The target was a resolvase-like protein from Nocardia.

Target sequence: MTGTPAAIGYLRRDVSKSRQEWDETQLRSLAKRLGYNLRKTIAFGEHTDKPDCRLRTIVARLGVEAVIVPDVRHFEGGAVPAQLVAVVDVITVSPECTYARWADGKLPELSEGAP

Starting minibinder sequence: HPLTKEERERDRRLIKEFFDWLEKAIEKGPLSQKDIDEAVEKGAEMFKKIAPESQEEVLEIAEKYAKGYEAKMIIYRAYEIAAAQ

All structures and binding outcomes described here were predicted by computation, and none was measured experimentally.

The first candidate carried Leu31Gln, in the binder loop after helix 1, where leucine formed a backbone hydrogen bond with target Thr98. Predicted binding was far weaker than for the starting sequence, which remained the working design. No reliable bound structure emerged. Since glutamine can make the same backbone bond, the leucine side chain probably mattered indirectly, perhaps by anchoring the loop against the binder's core.

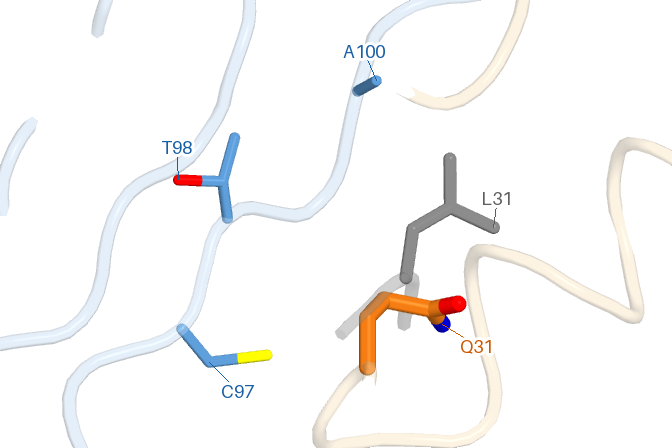
Leu31Gln, with the old side chain in gray, the new one in orange, and target Cys97, Thr98 and Ala100 in blue. Each close-up shows one of several predicted models, with close polar atoms joined by dashes; some don't hold up in repeat predictions, and the text doesn't count them.

Leu31Thr placed a small, branched, polar residue at the same point of pairing with target Thr98. Predicted affinity fell sharply, and the binder's placement was uncertain. Branching apparently could not substitute for leucine's hydrophobic bulk.

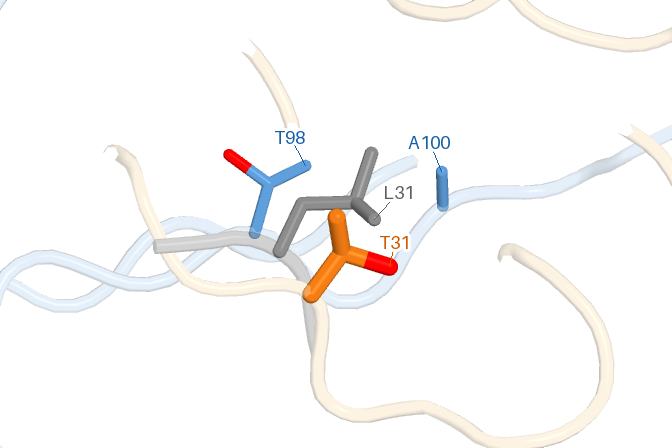
Leu31Thr beside target Thr98 and Ala100.

Leu31Ala reduced this side chain opposite target Thr98 to a methyl group. The candidate was expected to be a much weaker binder, and its contacts could not be assigned. Alanine is nonpolar, so size seemed to matter too.

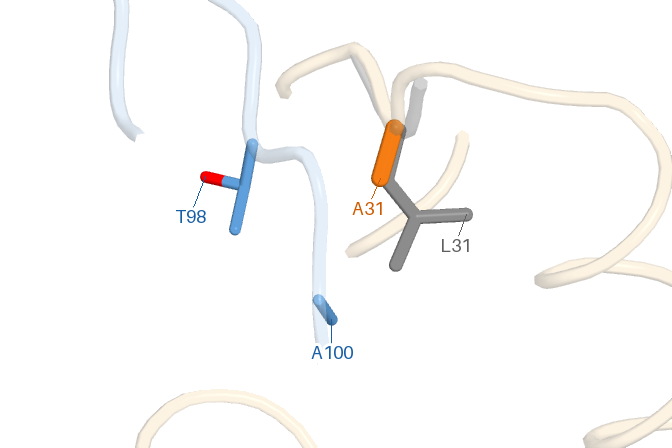
Leu31Ala superimposed on the working design's pose, near target Thr98 and Ala100.

The next candidate combined Glu57Ile and Tyr65Val in helix 3 with Ala71Asp in helix 4. The original residues respectively grazed target Leu110, rested on target Pro108 and lay against target Trp102. Together the mutations were predicted to diminish binding greatly, leaving no dependable model of the complex. A carboxylate pressed against tryptophan was a plausible cause, although no mutation was isolated.

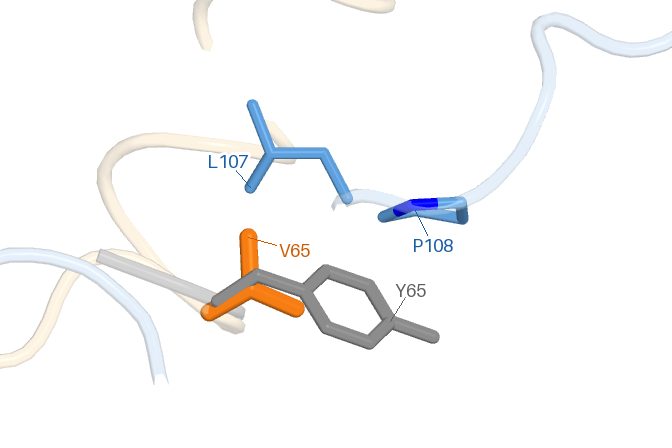
Tyr65Val superimposed on the working design's pose, near target Leu107 and Pro108.

Pro30Met, Ile36Ala and Lys67Gln were introduced together. In the binder's loops, Pro30 contacted target Cys97 and Tyr99, while Lys67 paired its backbone with target Trp102 and formed a salt bridge with target Asp104. Ile36, in helix 2, only brushed target Thr98. This candidate was predicted to bind far more weakly and could not be placed reliably. A looser loop, poorer internal packing or the missing charge could each have contributed.

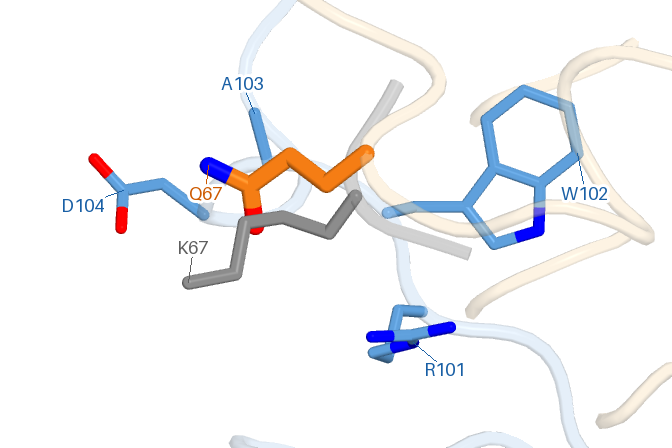
Lys67Gln beside target Arg101, Trp102, Ala103 and Asp104.

Glu57Val altered only the helix 3 residue that skimmed target Leu110. Predicted affinity was essentially unchanged, and the mutation was not kept. Valine reached target Pro115, but this peripheral contact apparently added little.

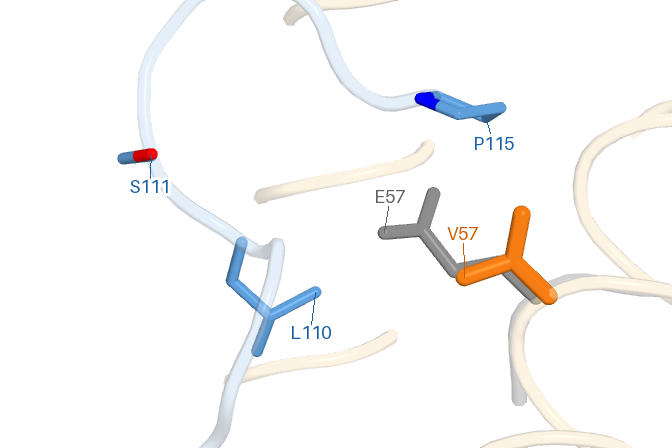
Glu57Val near target Leu110, Ser111 and Pro115.

Gly68Gln added a side chain to the loop before helix 4, where glycine made marginal contact with target Asp89 and Arg101. Predicted binding was much weaker, with no well-defined complex. Glycine fits tight spaces and permits unusual backbone angles, and this turn may have needed either property.

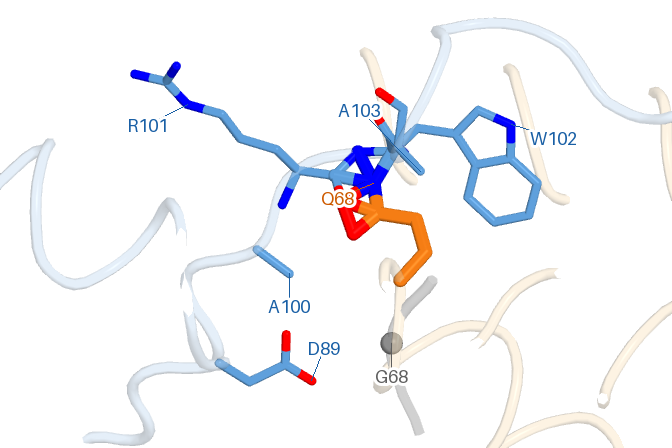
Gly68Gln among target Asp89 and Ala100 to Ala103.

Tyr69Ala changed the start of helix 4, where tyrosine lay against target Pro5, Tyr36 and Glu65 and hydrogen-bonded through its backbone to target Asp89. Predicted affinity fell steeply. The new contacts were unresolved, but a methyl group presumably could not cover the surface that the aromatic ring had occupied.

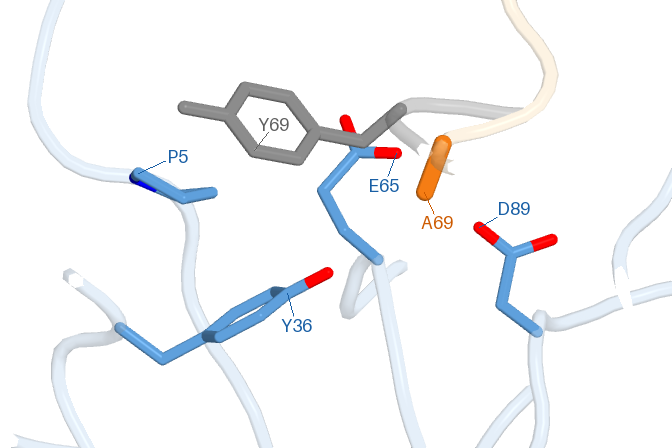
Tyr69Ala superimposed on the working design's pose, with target Pro5, Tyr36, Glu65 and Asp89.

Leu31Ser put a small hydroxyl-bearing residue at the loop position paired with target Thr98. It was predicted to diminish binding severely, and no trustworthy arrangement was obtained. All four replacements were thus consistent with a need for a large hydrophobic side chain to support this loop.

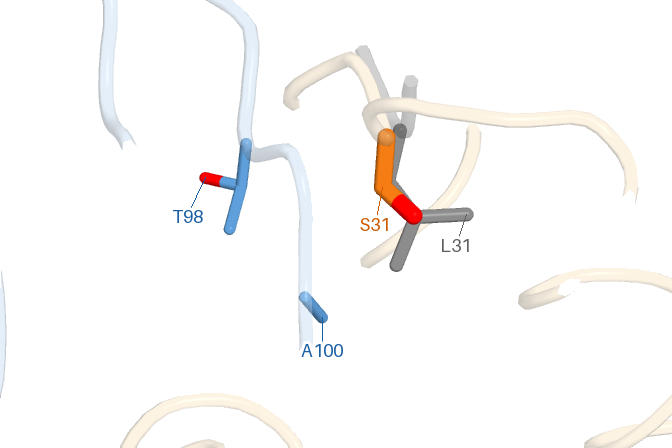
Leu31Ser superimposed on the working design's pose, near target Thr98 and Ala100.

Glu9Lys reversed a charge in helix 1, at a position without persistent target contact. The candidate was predicted to bind more tightly and became the working design. Lysine likewise made no lasting contact, although binder Lys67 now lay against target Arg101. The contacts did not clearly explain the gain, which may have reflected longer-range electrostatics or relief of repulsion among the helix's acidic residues.

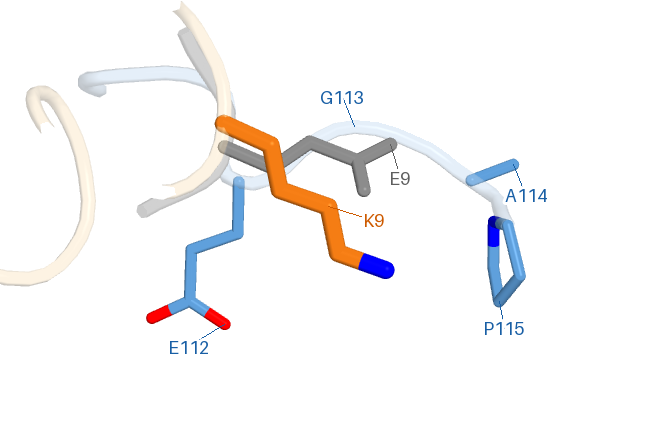
Glu9Lys with target Glu112, Gly113, Ala114 and Pro115.

On this background, Pro30His replaced the loop proline that rested on target Cys97 and Tyr99. Predicted affinity rose, and the mutation entered the working design. Histidine kept both partners, while new backbone hydrogen bonds joined binder Tyr65 to target Ala103, and binder Lys67 and Gly68 to target Arg101. In helix 1, binder Phe19 and Glu23 lost contact with target Trp102, and binder Ile26 with target Ala100. The benefit may therefore have come from a shift in how the binder sat.

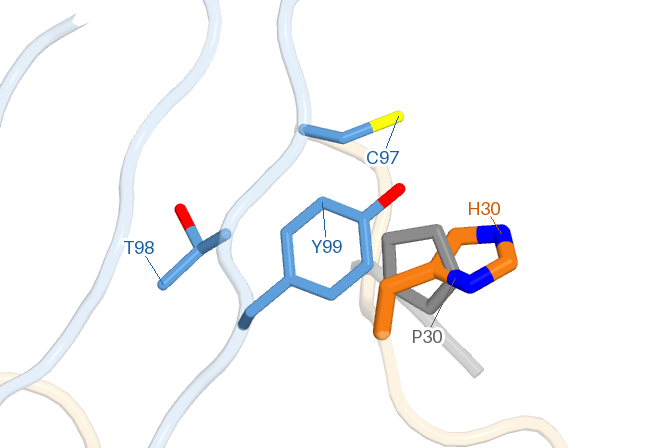
Pro30His beside target Cys97, Thr98 and Tyr99.

The following candidate joined the reversion His30Pro to Ala66Ile and Glu70Met. Binder His30 touched target Cys97 and Tyr99, and Ala66, in the loop after helix 3, touched target Trp102. Glu70, in helix 4, lay against target Asp89, Ile91 and Thr98, hydrogen-bonding to target Tyr36 and, through its backbone, to Asp89. Predicted binding was stronger, and all three mutations were carried forward alongside Glu9Lys.

Proline retained the same partners, and isoleucine spanned target Trp102 and Leu107. Methionine gave up the Tyr36 bond, kept the backbone bond and contacted target Thr98 and Ala100. Binder Glu23 and Ile26 regained their lost contacts, binder Tyr65 lost its backbone bond, and binder Lys67 switched its backbone pairing from target Arg101 to Trp102 while ceasing to pack against the latter. Greater hydrophobic burial was a likely explanation, though the individual contributions could not be separated.

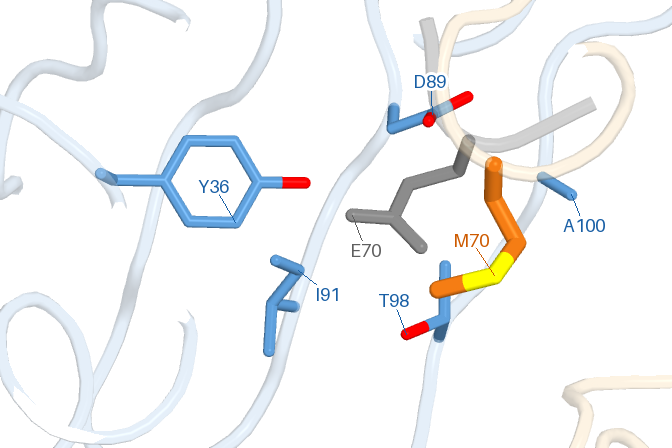
Glu70Met among target Tyr36, Asp89, Ile91, Thr98 and Ala100.

Phe19Val, Ile36Asn and Gly68Gln were then combined. Phe19 in helix 1 contacted target Leu107, Ile36 in helix 2 grazed target Thr98, and the loop's Gly68 now shared a backbone hydrogen bond with target Trp102. The result was expected to be a far weaker binder and lacked a credible bound structure. Gly68Gln had been damaging alone on the earlier background and may have sufficed, although the other two could also have disturbed the fold.

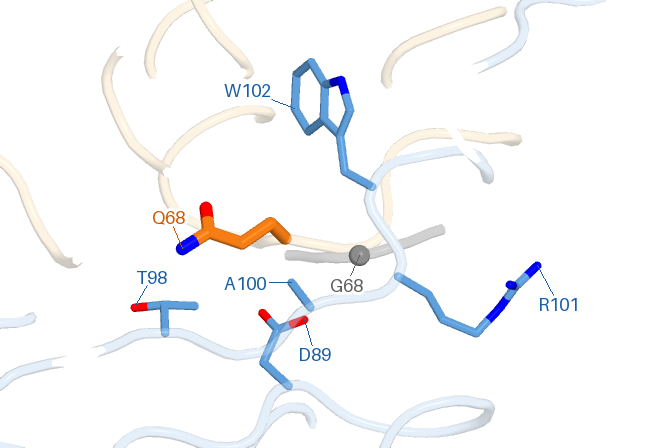
Gly68Gln near target Asp89, Thr98, Ala100, Arg101 and Trp102.

Arg8Lys, Asp11Glu and Glu23Lys all lay in helix 1, where Arg8 just reached target Pro115, Asp11 had no regular target partner and Glu23 leaned on target Trp102. Predicted binding stayed about level, so the working design was retained. Lys8 brushed target Gly113, Glu11 remained free of the target, Lys23 still met Trp102, and binder Ile61 gained contact with target Pro108. Position 23 perhaps relied on its aliphatic stem more than its charge.

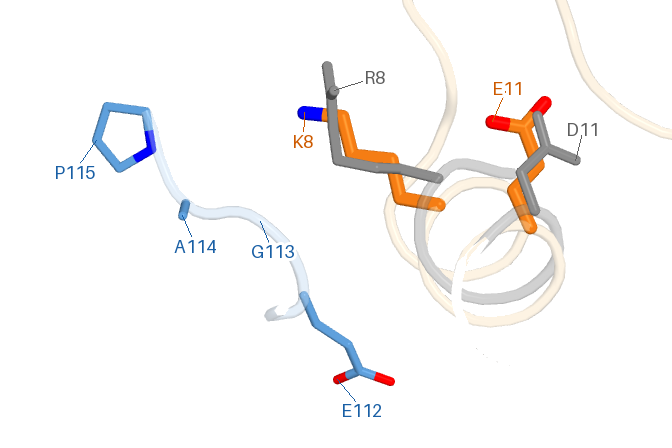
Arg8Lys and Asp11Glu with target Glu112 to Pro115.

Another candidate carried Arg12Gln, Tyr65Phe and Tyr76Arg, in helices 1, 3 and 4. Binder Arg12 contacted target Ser111 and Ala114, hydrogen-bonding to the latter's backbone, while Tyr65 and Tyr76 covered target Pro108 and Met1, respectively. Predicted affinity hardly moved, and the mutations were set aside. Gln12 instead touched target Leu110 and bonded to the backbone of target Glu112, and the other two positions kept their partners. Binder Ile61 gained contact with target Pro108, while binder Ile66 lost target Leu107. These exchanges may have roughly balanced.

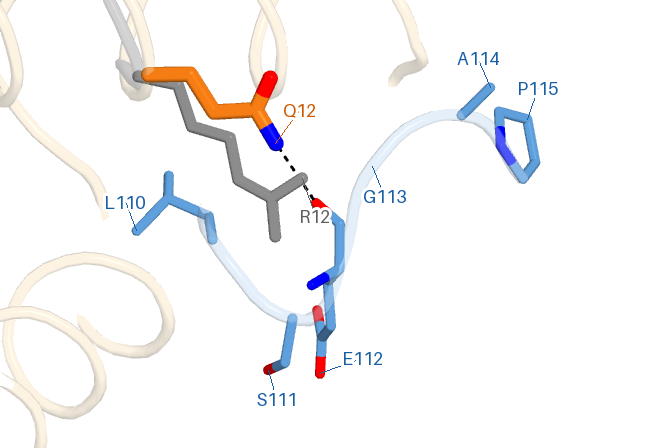
Arg12Gln along target Leu110 to Pro115.

Met70Arg put a positive charge in helix 4, where methionine contacted target Thr98 and Ala100 and bonded through its backbone to target Asp89. The candidate was predicted to bind about equally well and was not adopted. Arginine preserved the backbone bond, lay against Asp89 and Thr98 and hydrogen-bonded to Thr98, while binder Ile61 again met target Pro108. The added polar interaction may have been offset by the cost of partly burying a charge.

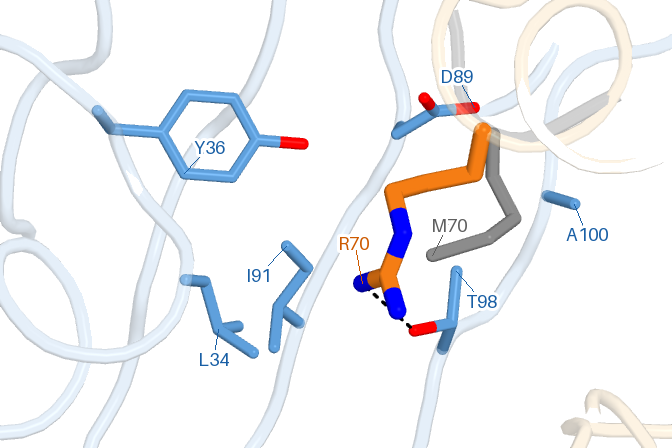
Met70Arg among target Leu34, Tyr36, Asp89, Ile91, Thr98 and Ala100.

The best design overall carried Glu9Lys, Ala66Ile and Glu70Met. Its interface was modelled with confidence, and it was predicted to bind far more tightly than the starting design.

Final sequence: HPLTKEERKRDRRLIKEFFDWLEKAIEKGPLSQKDIDEAVEKGAEMFKKIAPESQEEVLEIAEKYIKGYMAKMIIYRAYEIAAAQ

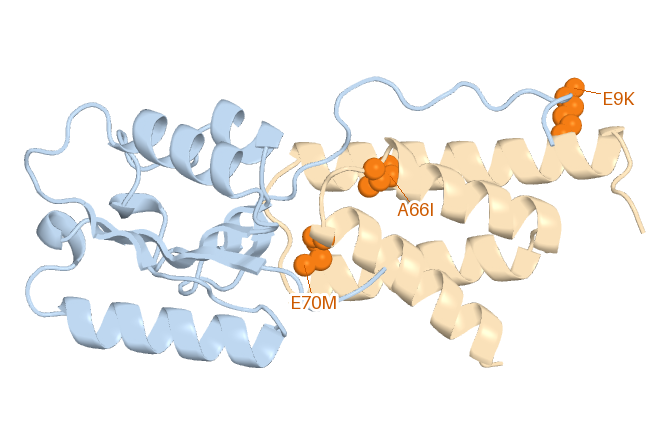
The final complex, with the target in pale blue, the binder in pale orange and the side chains that differ from the start as orange spheres.

Overall, the predictions favored a binder that paired its loop backbones with target Thr98 and Trp102 and surrounded that tryptophan with largely nonpolar surface, supplied by binder Leu22, Ile26, Ile66 and Ala71. The clearest preferences on the binder were for bulky, hydrophobic leucine at 31, glycine at 68 and the large ring of tyrosine at 69. Lysine was preferred to glutamate at 9. Isoleucine at 66 and methionine at 70 were favored as part of one combination, although arginine served comparably at 70, and position 30 accommodated proline or histidine. Positions 8, 11, 12, 23, 57 and 76 tolerated some variation, as did 65 when it stayed aromatic. The predictions argued against small or polar residues at 31, glutamine at 68 and truncation at 69, and, less certainly because the mutation was never isolated, against aspartate at 71 beside target Trp102.